The target is the alpha-ketoglutarate-dependent dioxygenase AlkB from Gammaproteobacteria.

Target sequence: MSQKDLFIFGDVPLQSVELIELEDGEILWVRHFYDEDMAQQLYSRLQEEIPWRQDSIRIAGKMVPIPRLQAWFGDPGMVYTYSGLTLDPQPWNDTLQHIKQQIEDYSDTHFNSLLANLYRDQQDSVGWHADNEPELGQNPVIASLSLGSERTFQLKHRQHPERKLDLDLQSGDLLIMKGALQHHWQHQIPKRRQPCKPRINLTFRRIIEAGQPNCDA

Starting nanobody: EVQLVESGGGLVQAGGSLRLSCAASGFSISDYQFDWYRQAPGKQRVVVASIFDDGFALYSNSVKGRFTISRDNAKNTVYLQMNSLKPEDTAVYYCAARLRNGYRLGGGYWGQGTQVTVSS

The predicted pose of the binder on its target:
């Protein structure tokens, strides 16, 4: 049973929570988990507090900068490796701890790590991938908070490519992804043709021993 | 023996001011985040202001610029200064504490609430 007390931050929108049930997982889309003003206040603070950096990864023998900025936070020892890039965790700051606590209370899930992404404009993106690295184990619960500009979050099924979803994530929206979703679906944030303002995404995860169950139920 | 006691509610005319207090006993507030919630008749409980342990505050659309949340760790008390009150602010106001470093337990406490009624 999830947490009994539901917390809504700010004014309540008419349709604030949508459950998207999939054969192999689920997505809980909490629109305006923070209302627009709360989300803007958090955005402004995090834009200044997070030590954004642009890392490079190897693609076809060349070192290519990732098309976004990022920073990795977590409990001591929560090292994350992807695409040949190893990230040592920075310690949580007070703002991120408070957001983490609020999301944990809402989702009844513990997180020990965070990848923060900044999409500076319409040219920044992340390509098709899943959060299925070995240190996330089986059936990871992933919480994703959006702040700033709207961006489309796209999902497609690996084995059934006709199964696709587009979610237009607004400032203050929270996604909670559960079940086997990361094992069967990929997701991306595509580039846009139209100019847009920056977006911060906070993706909370739980690092565990490889191959272990990574859900609390 | 842990308690949160809200006080300072009452009847006030539109445009007036009230200051709510949330007095904690049995624990130190210094490690806690605090939220002020309100629940209007027939509506769900919503957060209108939050304060972090370092004093950073968040406000909802409906109260930004009119309400101020503050904390006094020496008095073990959290406040909500409510100015320029509107009839739409009529609600029971609750104070809640959340443990900053709690793992999954949601180590928060709730007060019993204080009624604020704003007449036109």

All structures and outcomes here were computed rather than measured, so read every effect on binding as a prediction.

The first round swapped R to F at position 98 in CDR3 (numbering each chain sequentially) and was predicted to be neutral, leaving the starting design as the template. The arginine had rested against target Q102 and formed a salt bridge with target D105. Phenylalanine gave up both and lay against target Q101. New contacts elsewhere, including binder V46 against target I8, may have offset the lost charge pair.

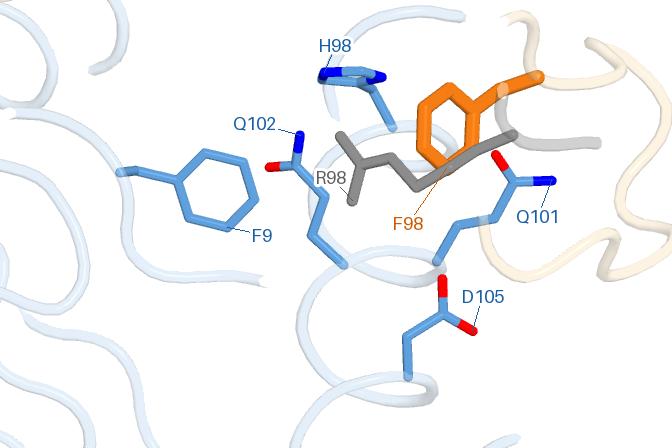
R to F at position 98, with the old side chain in gray, the new one in orange and target F9, H98, Q101, Q102 and D105 in blue. These views use one predicted model apiece and draw its polar contacts as dashes; only those that persist from model to model count as bonds in the text.

Round two, F to K at position 52 in CDR2, ranked lower. The phenylalanine had covered T95 and H98 on a target helix. The lysine variant could not be placed reliably, so its contacts are unknown, but a flexible, charged side chain was probably a poor substitute for that nonpolar surface.

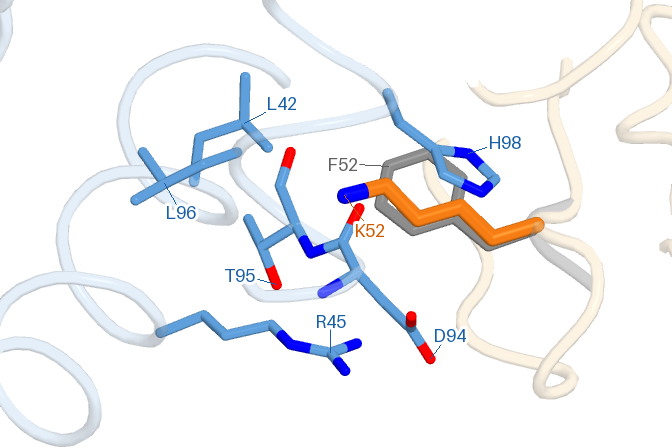
F to K at position 52, overlaid on the earlier pose, with target L42, R45, D94, T95 and H98.

Round three combined Q to S at position 33, D to S at position 53 and L to H at position 99, one swap in each CDR. It was predicted to be beneficial and became the template. Binder D53 had hydrogen bonded to target H98 but sat near another negative charge, target D94. Serine removed that repulsion and hydrogen bonded to D94 instead. Binder S33 only grazed target H98, where glutamine had made a hydrogen bond, while binder H99 gained a backbone hydrogen bond to target Q101. Charge relief is a plausible explanation, although no swap was tested alone.

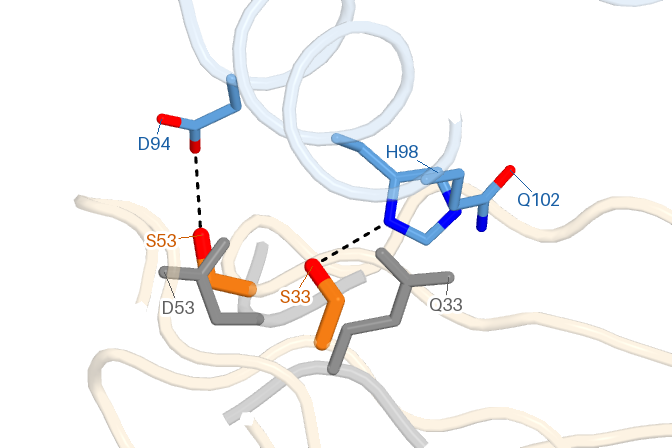
Q to S at position 33 and D to S at position 53, with target D94, H98 and Q102.

Round four paired S to N at position 33 with R to L at position 100 in CDR3. It ranked about level with the template and was not kept. The longer asparagine reached target H98, resting against it and forming a hydrogen bond. Leucine traded the arginine's salt bridge with target D94 for simple packing, and its backbone bonded to target Q97. A gain and a loss may have cancelled, or both may have been small.

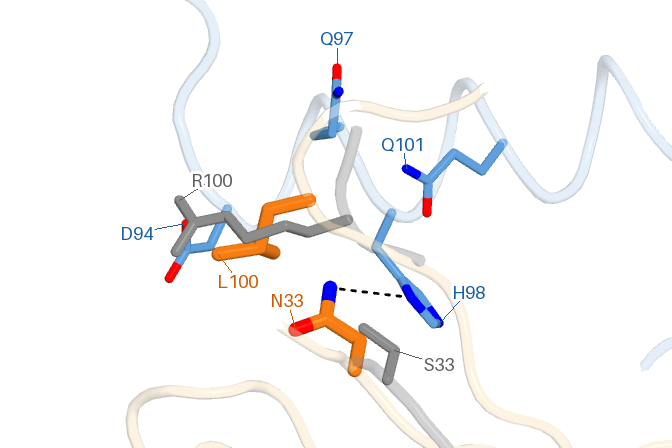
S to N at position 33 and R to L at position 100, with target D94, Q97, H98 and Q101.

In round five, D to H at position 54 in CDR2 made the nanobody less likely to bind, by the model. The aspartate had formed a salt bridge with target R45 while lying near target D94. No dependable pose emerged for the histidine variant, but the result suggests that attraction to the arginine outweighed repulsion from the nearby acid.

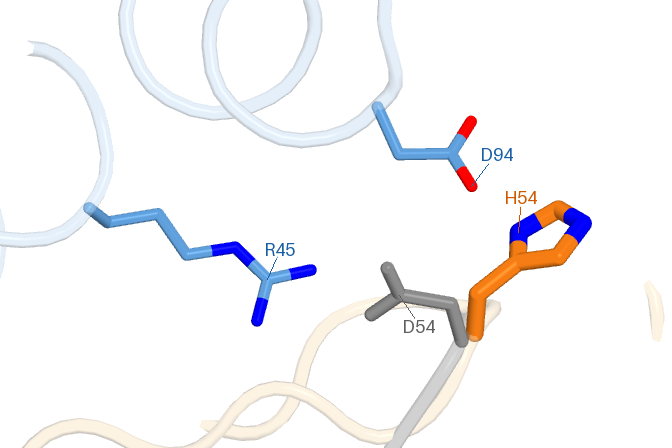
D to H at position 54, with target R45 and D94.

Round six changed G to S at position 102 in CDR3, ranked higher and was carried forward. Both residues only brushed target Q101, so direct contact did not explain the gain. Elsewhere, binder N61 gained a hydrogen bond to target D37, and binder Y103 and L105 settled against target H110 and T109, respectively. Serine allows fewer backbone conformations than glycine and may have steadied the loop in a useful shape.

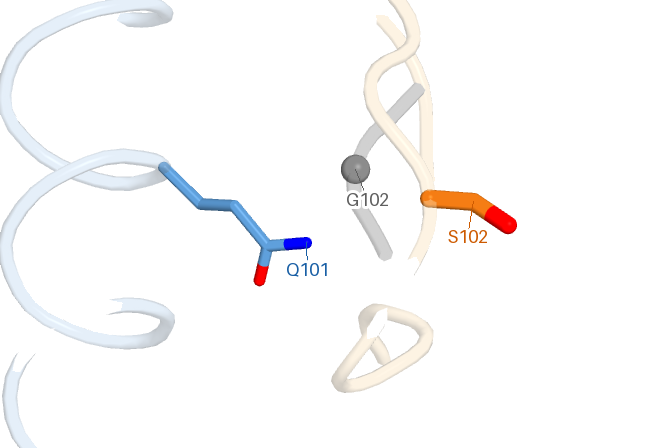
G to S at position 102, with target Q101.

Round seven made two CDR1 swaps, S to E at position 33 and D to Y at position 35, and was predicted to be deleterious. In this template, binder S33 hydrogen bonded to target H98 and binder D35 to target Q102. The replacements kept those bonds, and both added packing against H98. However, binder R100 lost its backbone bond to target Q97, and binder D54 and L105 lost their packing with target D94 and T109. The larger side chains may have gained local contact at the expense of the surrounding fit.

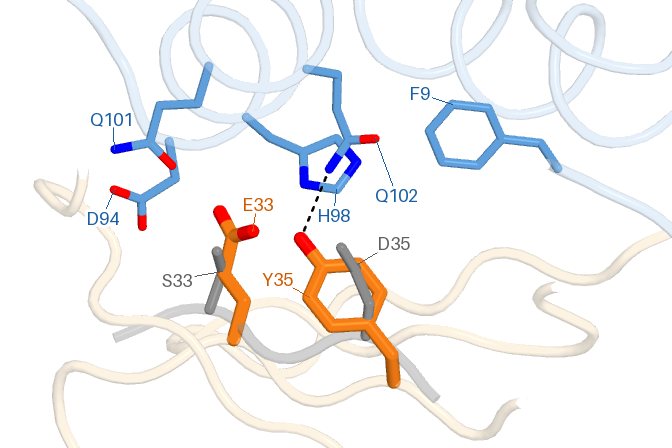
S to E at position 33 and D to Y at position 35, with target F9, D94, H98, Q101 and Q102.

H to Y at position 99, in round eight, ranked lower. The hydrogen bond to target Q101 survived, as it came from the backbone of this CDR3 residue. Further along the loop, binder Y103 lost its packing against target H110. That hints at an indirect effect on loop shape, though the contacts gave no firm explanation.

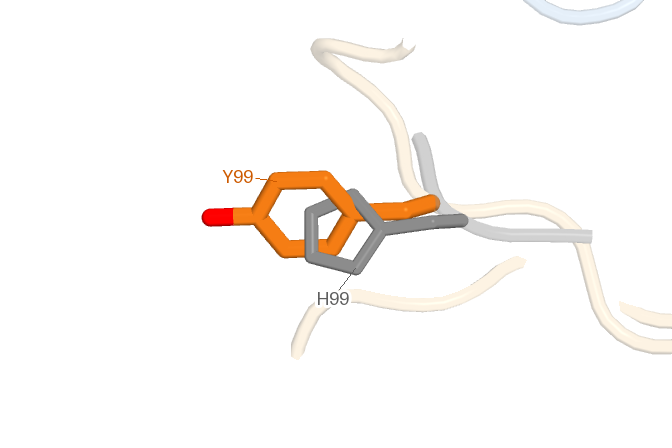
H to Y at position 99, with no target residue near enough to be drawn.

Round nine brought F to L at position 52 and S to N at position 53. By the model, this variant was more likely to bind, and it became the template. Leucine covered the same target residues as phenylalanine (D94, T95 and H98), so an aromatic ring was not required. Asparagine lost the serine's hydrogen bond to target D94, and packing also disappeared between binder D54 and target D94 and between binder Y103 and target H110. The contacts did not account for the improvement, and neither swap can be credited alone.

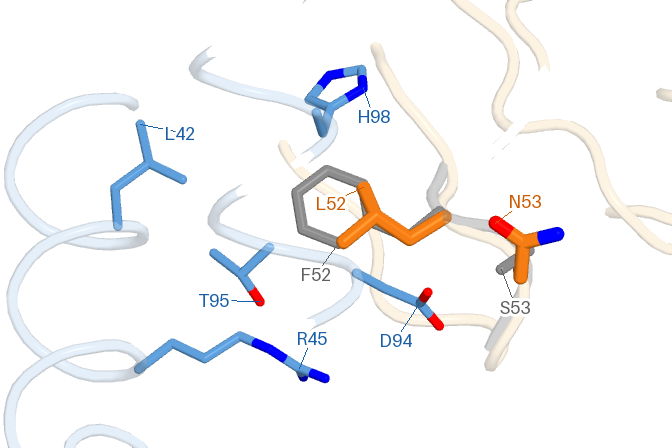
F to L at position 52 and S to N at position 53, with target L42, R45, D94, T95 and H98.

Round ten, D to F at position 54, was predicted to be strongly deleterious. Phenylalanine could not replace the salt bridge to target R45, and the model found no convincing arrangement for the complex. Together with the histidine result, this pointed to a need for negative charge here, although both replacements also added a bulky ring.

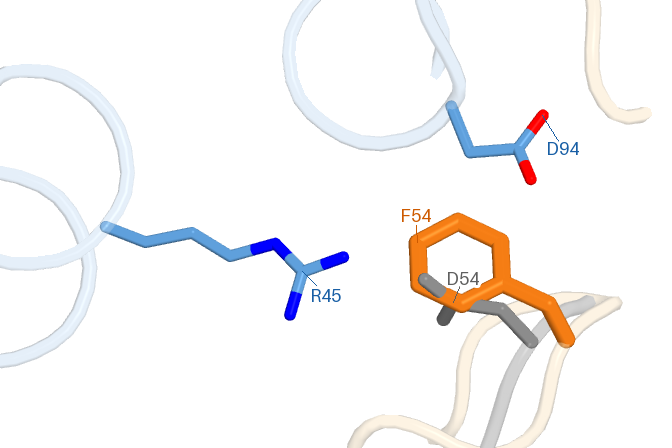
D to F at position 54, overlaid on the earlier pose, with target R45 and D94.

Round eleven swapped R to K at position 100 and was predicted to be neutral, so arginine stayed. Lysine kept the backbone hydrogen bond to target Q97 but, despite its charge, did not form the salt bridge with target D94. As with the earlier leucine variant, that bridge looked dispensable.

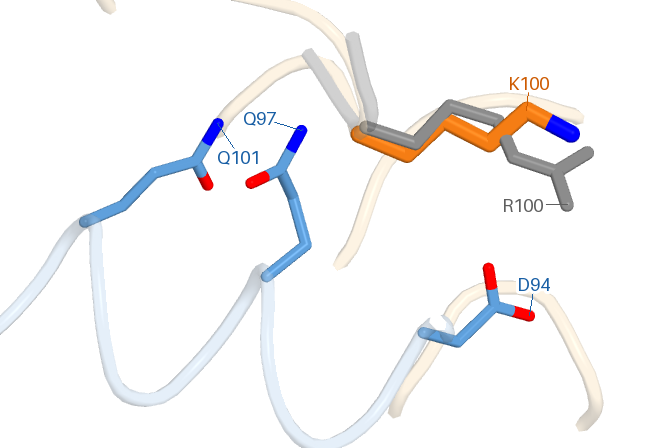
R to K at position 100, with target D94, Q97 and Q101.

With L to R at position 58 in CDR2, round twelve ranked far lower. The leucine had nestled against Q41 and L42 on a target helix. The arginine variant had no trustworthy pose, but burying a long, charged side chain at this largely nonpolar contact would probably be costly.

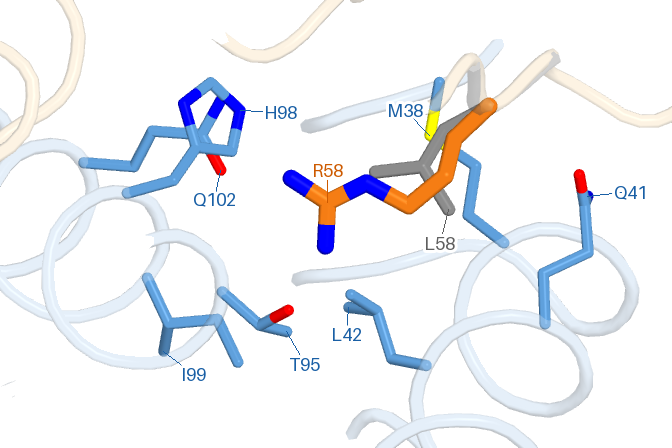
L to R at position 58, overlaid on the earlier pose, with target residues including M38, Q41, L42 and H98.

Round thirteen combined D to R at position 35 with R to H at position 98, leaving the nanobody much less likely to bind, by the model. Binder R35 lay against target H98 in place of the aspartate's hydrogen bond to target Q102. The new histidine lost the arginine's salt bridge to target D105 and its contact with Q101, and scarcely reached target D94. The whole pose shifted, and the salt bridge between binder R38 and target D11 was lost. Because position 98 had tolerated phenylalanine on an earlier template, the charge reversal at position 35 is the likelier cause, but it was not isolated.

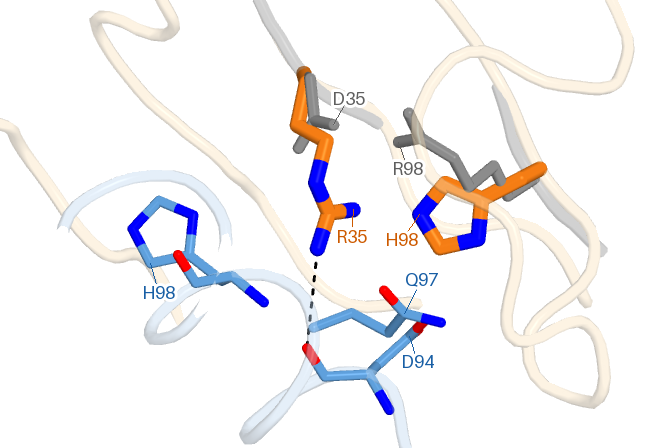
D to R at position 35 and R to H at position 98, with the old binder overlaid on the new pose beside target D94, Q97 and H98.

Round fourteen, F to E at position 56 in CDR2 plus R to H at position 100, was predicted to be strongly deleterious. Binder F56 had leaned on target R45, while binder R100 had contacted target D94 and Q97. The variant's placement was too uncertain to read new contacts. Position 100 had accepted other residues, so suspicion falls on losing the ring at 56, even though glutamate might seem a natural partner for arginine. A contribution from the histidine cannot be excluded.

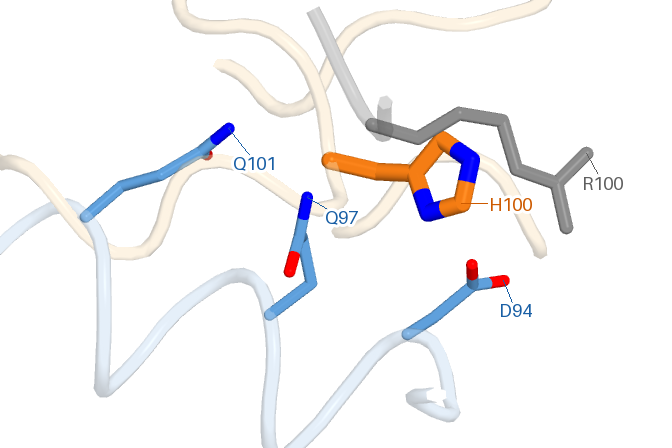
R to H at position 100, overlaid on the earlier pose, with target D94, Q97 and Q101.

Round fifteen changed Y to D at position 59 in CDR2 and ranked lower. The backbone hydrogen bond to target Q41 remained, but binder N61 lost a hydrogen bond to target D37 and binder L105 came away from target T109. Removing the ring, or adding an acid near an acidic stretch of the target, may have altered how the nanobody sat.

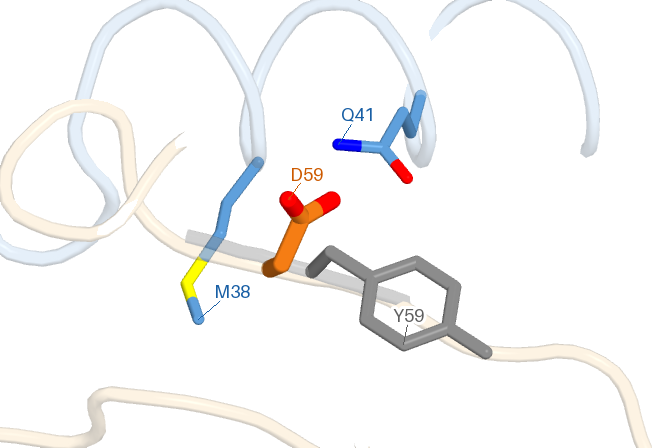
Y to D at position 59, with target M38 and Q41.

The best design overall was the template from round nine, carrying S33, L52, N53, H99 and S102. It ranked far higher than the start, and its predicted interface was moderately confident.

Final nanobody: EVQLVESGGGLVQAGGSLRLSCAASGFSISDYSFDWYRQAPGKQRVVVASILNDGFALYSNSVKGRFTISRDNAKNTVYLQMNSLKPEDTAVYYCAARHRNSYRLGGGYWGQGTQVTVSS

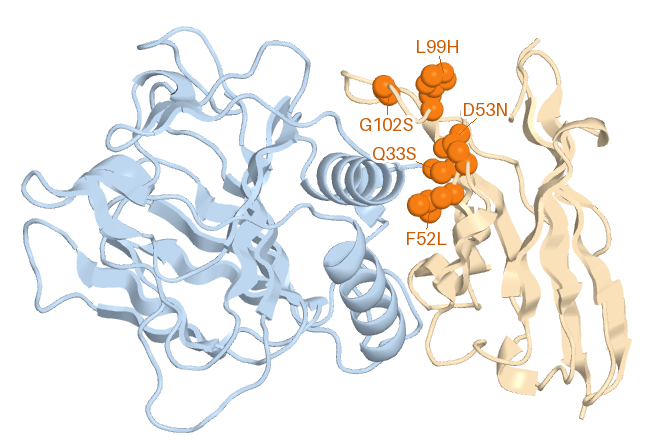
The whole final complex, with the target in pale blue, the binder in pale orange and side chains that differ from the start as orange spheres.

For this target, the predictions favor a CDR2 with nonpolar side chains and one well-placed acid: leucine at 52 against target T95 and H98, leucine at 58 against target Q41 and L42, and aspartate at 54, probably with an aromatic at 56, engaging target R45. They also lean toward a neutral polar residue at 53 near target D94, and compact hydrogen-bonding residues at 33 and 35 facing target H98 and Q102.

In CDR3, they prefer histidine to tyrosine at 99 and serine to glycine at 102. Much of that loop's hydrogen bonding ran through its backbone, and the salt bridges from positions 98 and 100 appeared replaceable. Framework residues V46 and V47 met the target loop from I8 to G10, though they were never varied. The changes to avoid, by the model, are charges at 52, 56, 58 or 59, loss of the acid at 54, and probably bulky or positive residues at 35.